# Notebook: a minibinder against a tetratricopeptide repeat protein

The target is a tetratricopeptide repeat protein from an unclassified Paraclostridium; the sequence shown may be only one domain of it.

Target sequence: MIQRKFMTSAIDIIEEALELNPKDVDILNLKGLLKLLKCNFDEAFESFYKSSCYDNNELAKKYVNILSSEEFNIFLSRYNHAVRFVNNELYQESIQILENIRTEEPELIEPYLLLHLIYEKLGDNEKANEYMDKLREVDKDNLLLKRYCKNS

Starting binder, 69 residues: QSESFGSISAEEFEELLERAKKELEKDGSEEVFLRLLRILYRAAAPPDNLEYFLEIFDFIEFYKELRRR

Backbone model:
Amino acid sequence: MIQRKFMTSAIDIIEEALELNPKDVDILNLKGLLKLLKCNFDEAFESFYKSSCYDNNELAKKYVNILSSEEFNIFLSRYNHAVRFVNNELYQESIQILENIRTEEPELIEPYLLLHLIYEKLGDNEKANEYMDKLREVDKDNLLLKRYCKNS
Amino acid sequence: QSESFGSISAEEFEELLERAKKELEKDGSEEVFLRLLRILYRAAAPPDNLEYFLEIFDFIEFYKELRRR
Repeated sequence: MIQRKFMTSAIDIIEEALELNPKDVDILNLKGLLKLLKCNFDEAFESFYKSSCYDNNELAKKYVNILSSEEFNIFLSRYNHAVRFVNNELYQESIQILENIRTEEPELIEPYLLLHLIYEKLGDNEKANEYMDKLREVDKDNLLLKRYCKNS
Repeated sequence: QSESFGSISAEEFEELLERAKKELEKDGSEEVFLRLLRILYRAAAPPDNLEYFLEIFDFIEFYKELRRR
């Protein structure tokens, strides 16, 4: 299992706010978006679904529909396959899938992180650094990356 | 307050974000943070612009850093 060395801490603050206001649809939607960006699709769906149940807001409805769609189920199957390859140390197979996902959905954070970690495992420091740089471009919270990433 | 409505330009959102950061620096209480967060969220929601939402996550990190001092 690849250990994650950096995480945004935005989710901690969002969870604190939900403990105080568990039916706040604005915060539920923010949680859904953050979980979606981190490819935590089950929790993203749950958060958007709860939001849509408490208030029929357009953003929650949009993502419930997207995450329930056949197109997303095909994507999810591909993504889960890549994760299983990483967990089984079949890195070349995972790279093929992750590169395609990265190109199709460039805002998703986790594919860049997984590719960085895979190339670290393979000893390809040039590629690992390349994907770390790309991850910083996608993740606007570069302070978290600096906080958890050690220089050389 | 809750009457924010319609599309907002990137320049207007950046200005709103900068004003929110300044307000949070003056009063970093959780109550003020949550009020500012909702204002930013509602400015971002009508266009459903992912870039604005990414900036909101950065604002949450800004709050967390201020809280730690």

Nothing here has been measured: the structures and the binding outcomes alike are computed.

## Helix 3 of the binder, positions 54 to 58

The first mutant carries one substitution in the starting design, Asp58→Ala. Asp58 lies on the binder's helix 3 and has no lasting contact with the target.

Once Asp58→Ala is made, the binder is predicted to grip the target more tightly than the starting design does, so it becomes the best design so far. Ala58 now lightly touches the target's Met7, while the binder's Glu61 loses its H-bond to the backbone of the target's Ser9. A small nonpolar side chain probably suits a spot beside Met7 better than a charged one, though so slight a contact explains only part of the gain.

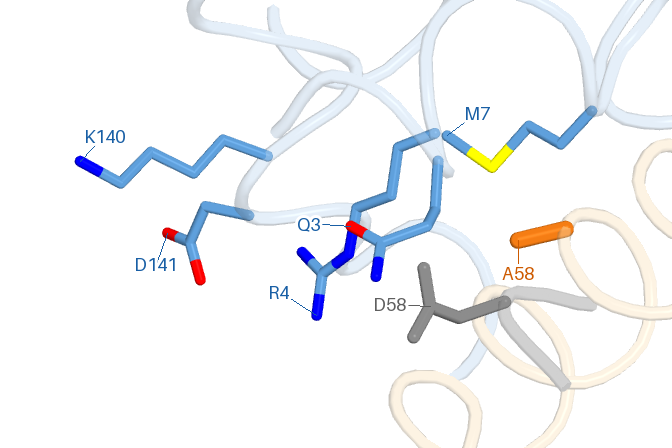
Close-up of Asp58→Ala, with the old side chain in gray, the new one in orange and target residues Gln3, Arg4, Met7, Lys140 and Asp141 in blue. Here and below, any dashes link polar atoms that lie close in one sampled model; a bond that most other predictions lack is treated as absent in the text.

The next mutant is Leu54→Ile + Phe57→Leu, both on helix 3. Leu54 only grazes the target's Met7 and Leu37. Phe57 is buried among the target's Leu30, Leu33, Leu34 and Leu37.

What happens to predicted binding with this pair is that it goes down, and by a large margin; the best design so far stays as it was. The model gives no pose reliable enough to read new contacts from. Leucine is smaller than phenylalanine and lacks its ring, so a poorly filled leucine pocket is a plausible cause, but the two substitutions are not separated here.

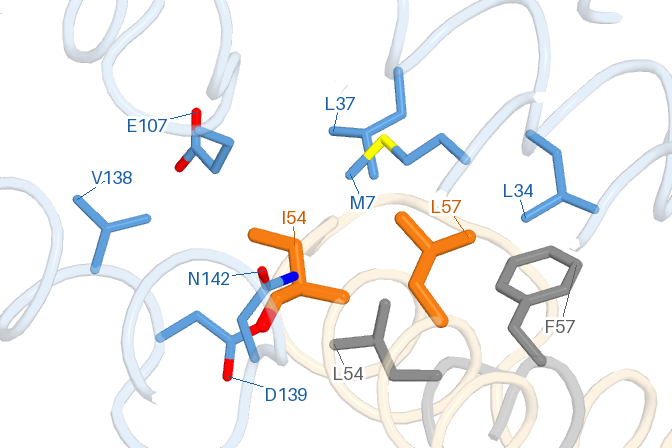
Close-up of Phe57→Leu and Leu54→Ile, with target residues Met7, Leu34, Leu37, Glu107, Val138, Asp139 and Asn142.

Ala45→Val + Leu54→Gln comes next. Ala45, near the end of helix 2, brushes the target's Leu59; Leu54 again has its light contacts with the target's Met7 and Leu37.

The pair, when compared with the best design so far, produces looser predicted binding and is not kept. Val45 still only brushes Leu59, and Gln54 now grazes the target's Gln3 instead. The binder shifts in its pose, Asp48 leaves the target's Leu59, and Glu61 leaves the target's Ala10. A polar glutamine probably fits poorly near Met7 and Leu37, but Ala45→Val may also contribute.

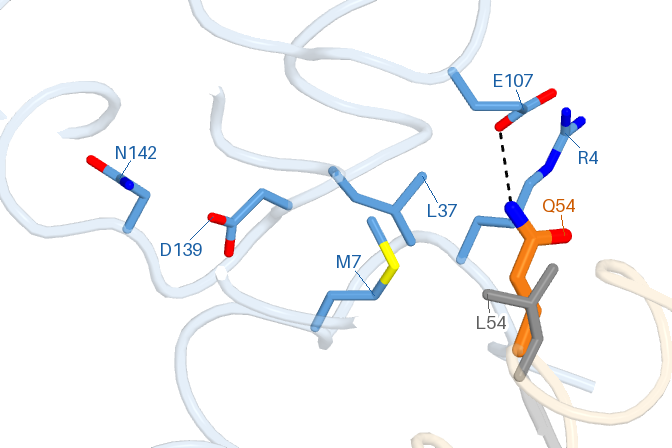
Close-up of Leu54→Gln, with target residues Arg4, Met7, Leu37, Glu107, Asp139 and Asn142.

## Between helices 2 and 3, positions 30 to 61

This mutant is Glu30→Phe + Leu54→Ile. Glu30, early in helix 2, rests against the target's Leu20 but sits near the target's Glu16, which has the same negative charge. Leu54 is the lightly touching residue already described.

Once both substitutions are made, the binder is expected to hold the target more tightly than the best design so far does, and it takes over that place. Phe30 lies against the target's Glu16, Ala17 and Leu20, and the binder's Leu34 now reaches Ala17 too. Ile54 grazes the target's Leu37 and Asn142, while Glu61 no longer rests against Ser9. The likely reason is that phenylalanine removes a charge clash and covers nonpolar surface, though the pair was made together. Ile54 was also in the failed Phe57→Leu pair, so its presence here shifts suspicion in that case towards position 57.

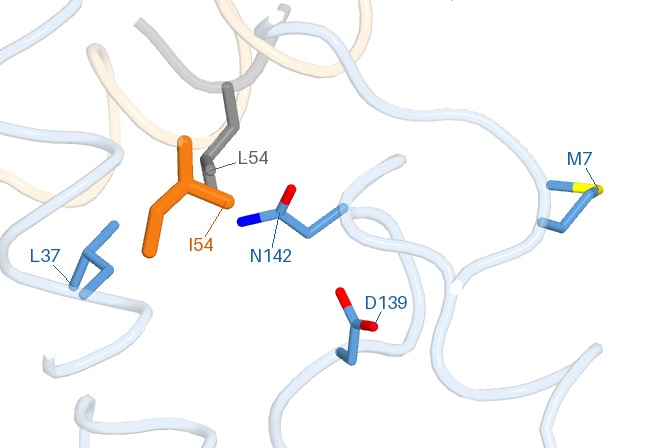
Close-up of Leu54→Ile, with target residues Met7, Leu37, Asp139 and Asn142.

Four substitutions follow: Leu34→Val + Leu50→Tyr + Ile54→Leu + Glu61→Asp. In the binder, Leu34 rests on the target's Ala17, and Leu50 on the target's Leu37 and Glu107. Ile54 has only its light touches. Glu61 lies against the target's Thr8 and H-bonds to the backbone of Ser9 and Ala10.

What happens to predicted binding with this set is that it goes down, and the previous best is retained. Val34 merely grazes Ala17, Tyr50 leaves the target's Leu37 for a faint touch on Leu143, and Asp61 only skims Met7, Ser9 and Ala10. Leu54 does settle against the target's Leu37, but Phe53 loses Leu30. The thinner nonpolar cover at 34 and 50 may be to blame; the set cannot be untangled.

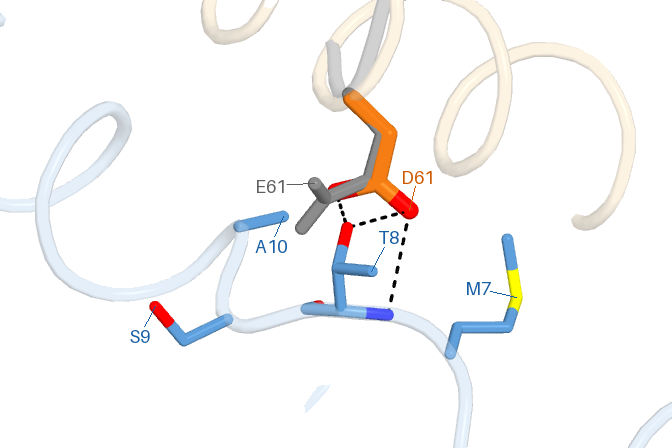
Close-up of Glu61→Asp, the old binder laid onto the new pose, with target residues Met7, Thr8, Ser9 and Ala10.

The next mutant is Phe57→Asn + Glu61→Met. Phe57 fills the space between the target's Leu30, Leu33, Leu34 and Leu37; Glu61 has the Thr8 contact and backbone H-bonds just described.

The pair, set against the best design so far, produces looser modelled binding and is dropped. Asn57 keeps only Leu34 of that leucine cluster and adds Met7, while Met61 lies against Ser9 and Ala10. The pose shifts, Phe53 loses the target's Leu59, and Lys64 loses Ile13. A small polar side chain is probably a poor filler among leucines, although Met61 could share the cost.

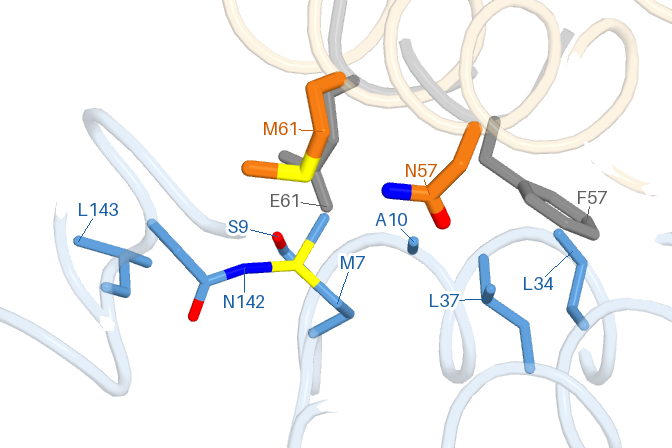
Close-up of Phe57→Asn and Glu61→Met, with target residues Met7, Ser9, Ala10, Leu34, Leu37, Asn142 and Leu143.

Leu34→Val + Phe57→Val shortens two nonpolar side chains. The binder's Leu34 rests on the target's Ala17, and Phe57 occupies the same leucine cluster as before.

Once the two valines are in, the binder is predicted to grip the target far more loosely than the best design so far does, so that design stands. Val34 only grazes Ala17, and Val57 has faint touches on Phe6, Met7, Ala10 and Leu34. The pose shifts: Arg38 gains a salt bridge with the target's Asp26 and Phe53 reaches Leu34, but Tyr41 loses its H-bond to Asn29, and Asp48 loses its salt bridge with Lys62 and its H-bond to Tyr63. Valine is nonpolar but small, so lost bulk at 57 is a reasonable suspicion, not an isolated cause.

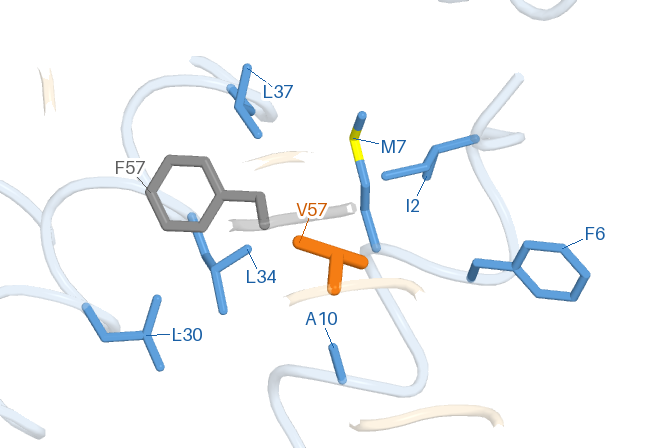
Close-up of Phe57→Val, with target residues Ile2, Phe6, Met7, Ala10, Leu30, Leu34 and Leu37.

## Helix 2 and the loop after it, positions 30 to 53

Here the mutant is Phe30→Lys + Phe33→Val + Tyr41→Ile + Ile54→Phe. Phe30 covers the target's Glu16, Ala17 and Leu20, and Phe33 rests on Ile13. Tyr41 lies against Asp26, Asn29 and Leu30 and H-bonds to Asn29. Ile54 touches the target lightly.

What happens to computed binding with these four is that it goes down, and none is carried forward. Lys30 forms a salt bridge with Glu16, Val33 stays on Ile13, and Phe54 reaches the target's Leu37. Ile41 keeps Asp26 and Leu30 but loses Asn29. In the shifted pose Arg42 rests on Asp26 and Glu61 on Phe6, while the binder's Leu37 leaves Ile27 and Leu30, and Asp48 loses its H-bond to Tyr63. The new salt bridge evidently does not offset the rest; isoleucine's inability to H-bond to Asn29 may be part of it.

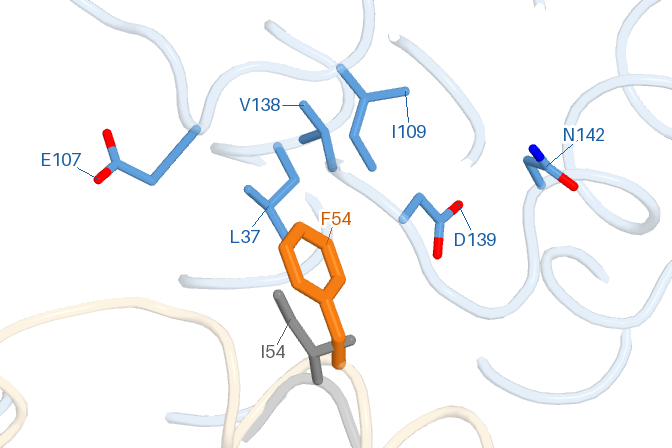
Close-up of Ile54→Phe, with target residues Leu37, Glu107, Ile109, Val138, Asp139 and Asn142.

Asp48→Trp + Ile54→Met is next. Asp48, in the loop between helices 2 and 3, lies against the target's Leu59 and Tyr63, forms a salt bridge with Lys62 and H-bonds to Tyr63. Ile54 has its usual faint contacts.

This pair, compared with the best design so far, produces looser predicted binding and is set aside. Trp48 lies on Leu59 and Lys62 without the salt bridge or the H-bond, and Met54 grazes the target's Leu37. The pose shifts; Arg38 pairs with Asp26 and Tyr41 reaches Leu59, but Phe53 leaves Leu59 and Glu61 loses its H-bond to the backbone of Ala10. Neutral tryptophan cannot answer the charge of Lys62, which probably matters here.

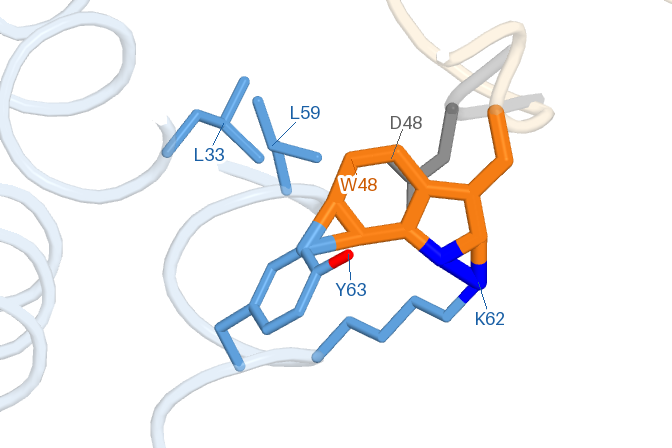
Close-up of Asp48→Trp, with target residues Leu33, Leu59, Lys62 and Tyr63.

Tyr41→Lys + Phe62→Tyr follows. Tyr41 has its contacts with the target's Asp26, Asn29 and Leu30, including the H-bond to Asn29. Phe62 on helix 3 has no lasting contact with the target.

Once these substitutions are made, the binder is expected to grip the target more loosely than the best design so far does, and the latter is kept. Lys41 forms a salt bridge with Asp26 and stays near Leu30, but gives up Asn29. Tyr62 remains out of contact, and Phe53 loses Leu59. The added charge pairing seems not to repay the loss of the aromatic ring and the Asn29 contact.

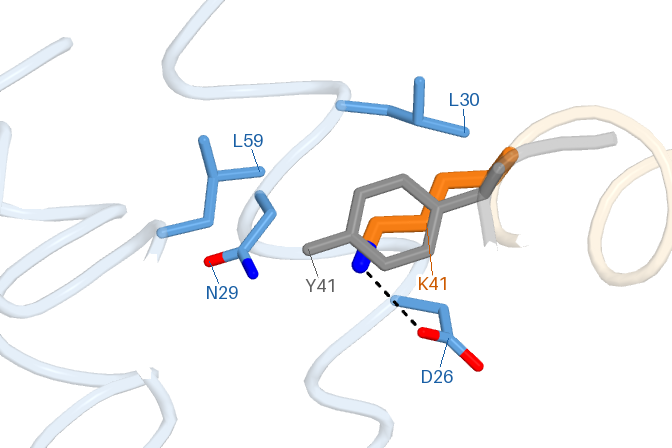
Close-up of Tyr41→Lys, with target residues Asp26, Asn29, Leu30 and Leu59.

Tyr41→Asn now tests the position alone, replacing the same ring and its H-bond to the target's Asn29.

What happens to predicted binding with Tyr41→Asn is that it goes down, and tyrosine stays. Asn41 H-bonds to both the side chain and the backbone of Asp26 and still lies against Leu30. Arg38 gains a salt bridge with Asp26, while the binder's Leu34 leaves Ala17. With no partner substitution to share the blame, the loss points to the tyrosine itself, probably to its aromatic bulk and its hold on Asn29.

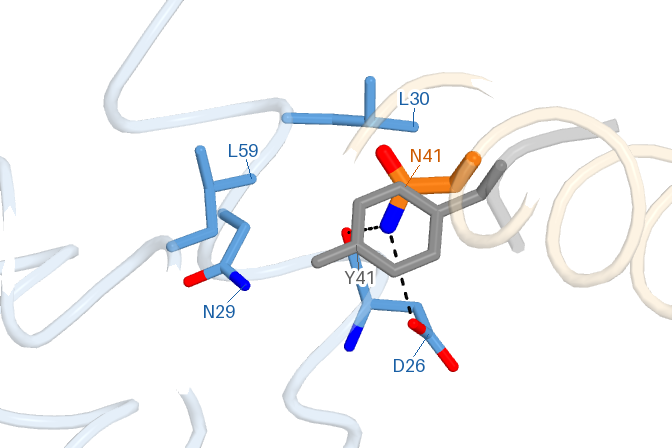
Close-up of Tyr41→Asn, with target residues Asp26, Asn29, Leu30 and Leu59.

The next mutant is Glu31→Arg + Asp48→Val. Glu31 on helix 2 makes no lasting contact with the target; Asp48 has its contacts with Leu59, Lys62 and Tyr63.

The pair, against the best design so far, produces looser modelled binding and goes no further. Arg31 also stays clear of the target. Val48 keeps Leu59 but loses both Lys62 and Tyr63, so the missing negative charge is the likelier problem, though Arg31 cannot be excluded.

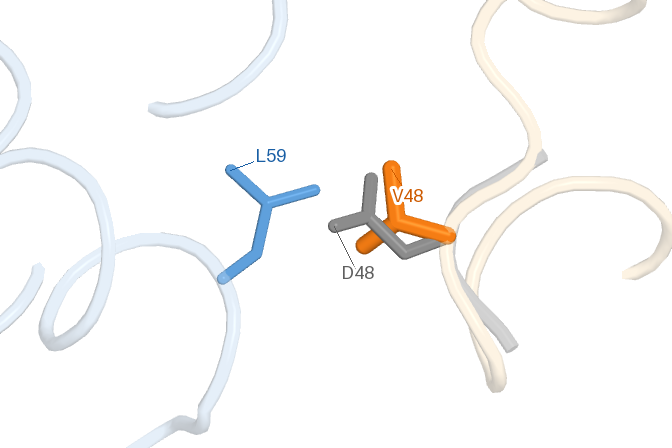
Close-up of Asp48→Val, the old binder laid onto the new pose, with target residue Leu59.

Four substitutions come together in Glu31→Asp + Leu37→Val + Asp48→Ser + Phe53→Pro. Glu31 is out of contact. The binder's Leu37 lies against the target's Ile27 and Leu30, Asp48 holds Lys62 and Tyr63 and rests on Leu59, and Phe53 sits among Leu30, Leu33 and Leu59.

Once all four are made, the binder is predicted to hold the target far more loosely than the best design so far does; that design remains. Asp31 touches nothing, Val37 only grazes Ile27 and Leu30, Ser48 grazes Lys62, and Pro53 keeps Leu33 alone. The pose shifts, with Leu50 moving against the target's Leu33. Three contact positions shrink at once, which probably accounts for the size of the loss without ranking their shares.

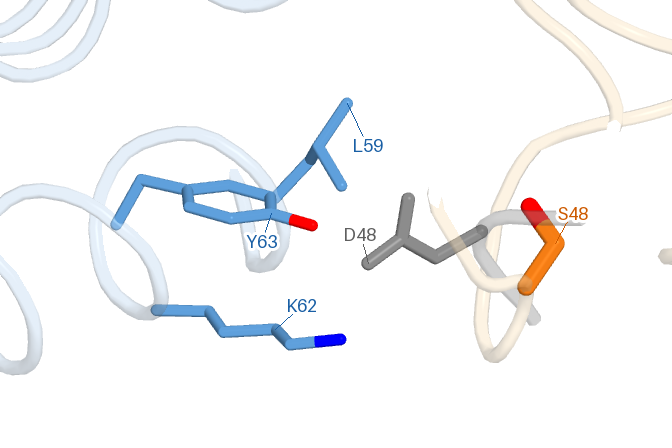
Close-up of Asp48→Ser, with target residues Leu59, Lys62 and Tyr63.

## Position 61 and the helix ends

Glu61→Ser is made alone. Glu61, on helix 3, rests on the target's Thr8 and H-bonds to the backbone of Ser9 and Ala10.

What happens to predicted binding with Glu61→Ser is that it stays put, and the best design so far is unchanged. Ser61 only grazes Ser9 and Ala10. The H-bonds of Glu61 therefore seem to add little overall, perhaps because burying a charged group has its own cost.

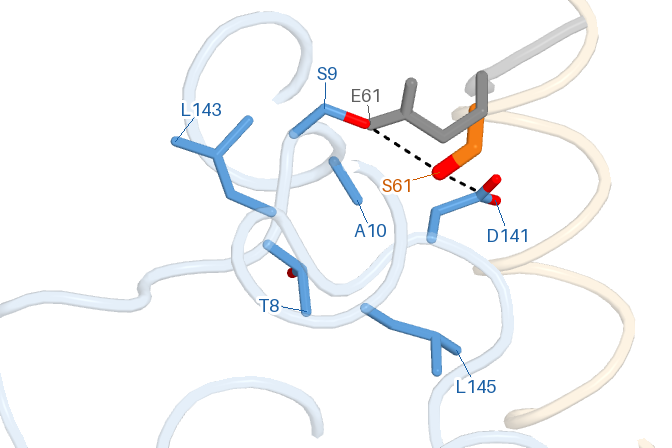
Close-up of Glu61→Ser, with target residues Thr8, Ser9, Ala10, Asp141, Leu143 and Leu145.

The same substitution returns in Gly28→Ile + Pro47→Glu + Leu50→Met + Glu61→Ser. Gly28, in the loop before helix 2, and Pro47, at that helix's far end, do not contact the target. Leu50 lies against the target's Leu37 and Glu107.

The four together, compared with the best design so far, produce tighter predicted binding and become the new best. Ile28 and Glu47 still touch nothing. Met50 keeps the target's Leu37 but not Glu107, Ser61 rests on Phe6 and H-bonds to its backbone, and Phe53 loses Leu30. Since Glu61→Ser alone changed little, the gain probably needs one or more of the others; the contacts do not show which.

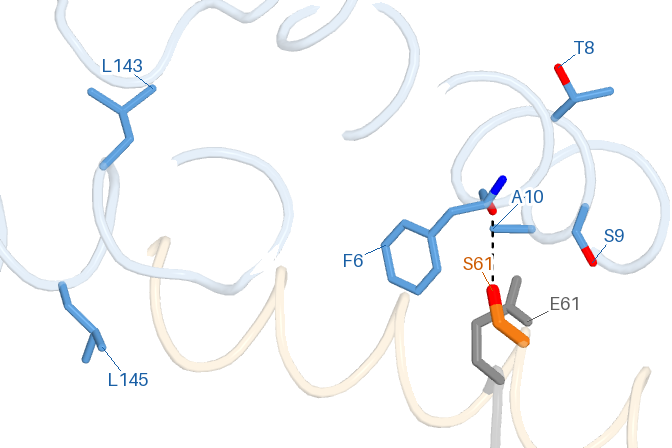
Close-up of Glu61→Ser, with target residues Phe6, Thr8, Ser9, Ala10, Leu143 and Leu145.

## Positions 32, 39 and 55, away from the target

Val32→Ala + Ile39→Pro alters two helix 2 residues that make no lasting contact with the target.

Once they are changed, the binder is expected to grip the target about as tightly as the best design so far does, and the pair is not adopted. Neither new residue touches the target. Elsewhere, Asp48 gains Leu59, Phe53 trades Leu59 for Leu30, and Ser61 H-bonds to the backbone of Ala10, while the binder's Leu34 leaves Ala17 and its Leu37 leaves Ile27. These small gains and losses may simply balance.

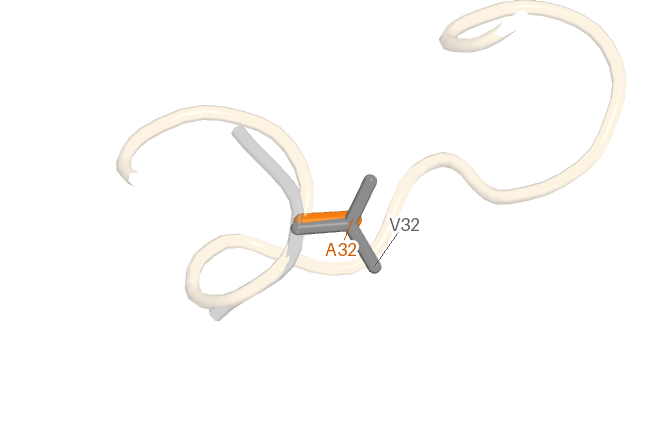
Close-up of Val32→Ala, where no target residue is close enough to be drawn.

Ile39→Pro is then made alone, at the same position out of the target's reach.

What happens to computed binding with Ile39→Pro is that it stays put, and isoleucine is retained. Pro39 touches nothing; Arg38 settles on Asp26, and Tyr41 and Asp48 on Leu59, while Leu34 and Leu37 again leave Ala17 and Ile27. Position 39 probably matters little to direct contact, but proline commonly disturbs helices, so this tolerance deserves some doubt.

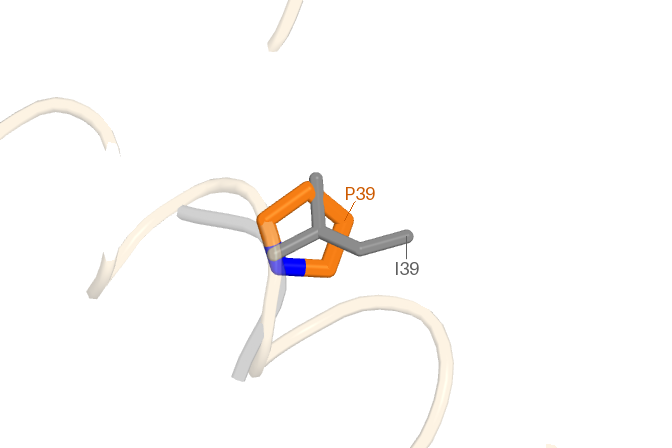
Close-up of Ile39→Pro, where no target residue is close enough to be drawn.

Glu55→Arg reverses a charge on helix 3, at a residue with no lasting contact with the target.

The substitution, compared with the best design so far, produces equivalent predicted binding and is not carried forward. Arg55 also makes no lasting contact, and the one change elsewhere is that the binder's Leu34 leaves Ala17. A side chain this far from a partner probably has little to gain or lose.

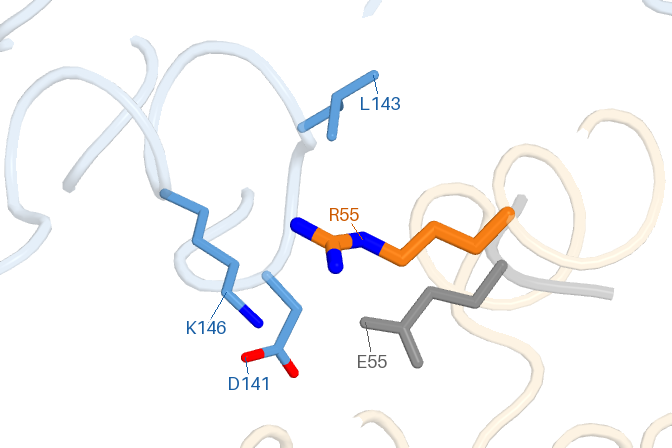
Close-up of Glu55→Arg, with target residues Asp141, Leu143 and Lys146.

## Positions 33, 42, 51 and 64

This mutant is Phe33→Pro + Arg42→Lys + Glu51→Tyr + Lys64→Phe. Phe33 rests on the target's Ile13. Arg42 lies against Asp26 and forms a salt bridge with it. Glu51 is out of contact. Lys64 rests on Ser9 and Ile13 and forms a salt bridge with Asp12.

Once the four are made, the binder is predicted to grip the target far more loosely than the best design so far does, and none is kept. Lys42 preserves the salt bridge with Asp26, but Pro33, Tyr51 and Phe64 have no lasting contact. The pose shifts and Asp48 leaves Tyr63. Phenylalanine cannot pair with Asp12, and Ile13 loses two neighbors; these probably contribute, in unknown shares.

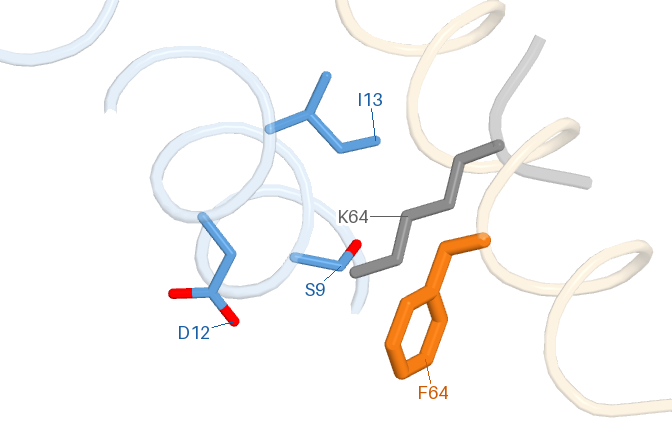
Close-up of Lys64→Phe, with target residues Ser9, Asp12 and Ile13.

## The complete interface

The overall best is the mutant that brought in Gly28→Ile, Pro47→Glu, Leu50→Met and Glu61→Ser, on top of the earlier Asp58→Ala, Glu30→Phe and Leu54→Ile. Its predicted binding is far better than the starting design's.

Final binder: QSESFGSISAEEFEELLERAKKELEKDISFEVFLRLLRILYRAAAPEDNMEYFIEIFAFISFYKELRRR

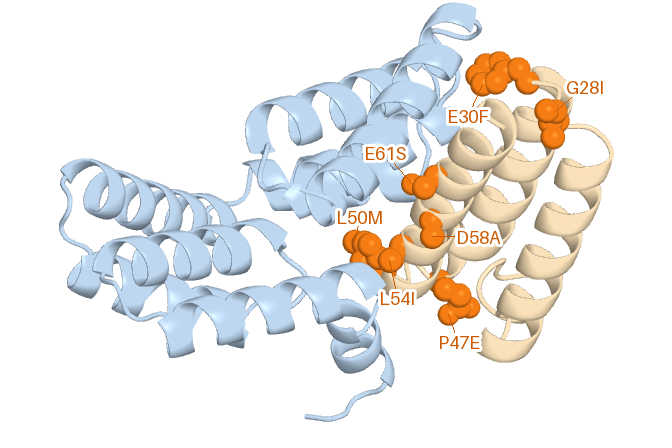
The whole final complex, with the target in pale blue, the binder in pale orange and the side chains that differ from the start as orange spheres.

## What this target wants from a binder

The predictions favor a nonpolar core with charged and polar partners around it. At its center, position 57 wants phenylalanine against the target's Leu30, Leu33, Leu34 and Leu37. Leucine, valine and asparagine all appear in weaker mutants, though always beside another substitution. Nonpolar side chains at 33, 34, 37, 50 and 53 extend this cover, and losing it at several of them together goes with looser predicted binding.

Position 41 has the clearest evidence: tyrosine is favored over asparagine in a direct test, and mutants with lysine or isoleucine also fall short. New bonds to the target's Asp26 do not make up for the lost ring and Asn29 contact. At 48, aspartate suits Lys62 and Tyr63; tryptophan, valine and serine all occur in weaker mutants, none tested alone. Lysine at 64 matches Asp12, and a basic residue at 42 matches Asp26.

At 30, phenylalanine looks better than glutamate, which sits near the target's Glu16, although that gain came with Leu54→Ile. Alanine at 58 is favored over aspartate on its own. Position 61 is more forgiving, since serine alone matches glutamate.

The things to avoid are small or polar side chains in the leucine cluster, loss of the negative charge at 48, and trading Tyr41 for a charge pair. Positions 32, 39 and 55 appear tolerant, while the roles of 28 and 47 remain unexplained. Ile56, Ile60, Tyr63 and Arg67 of the binder also contact the target in the final model, but none was varied, so their importance is only expected.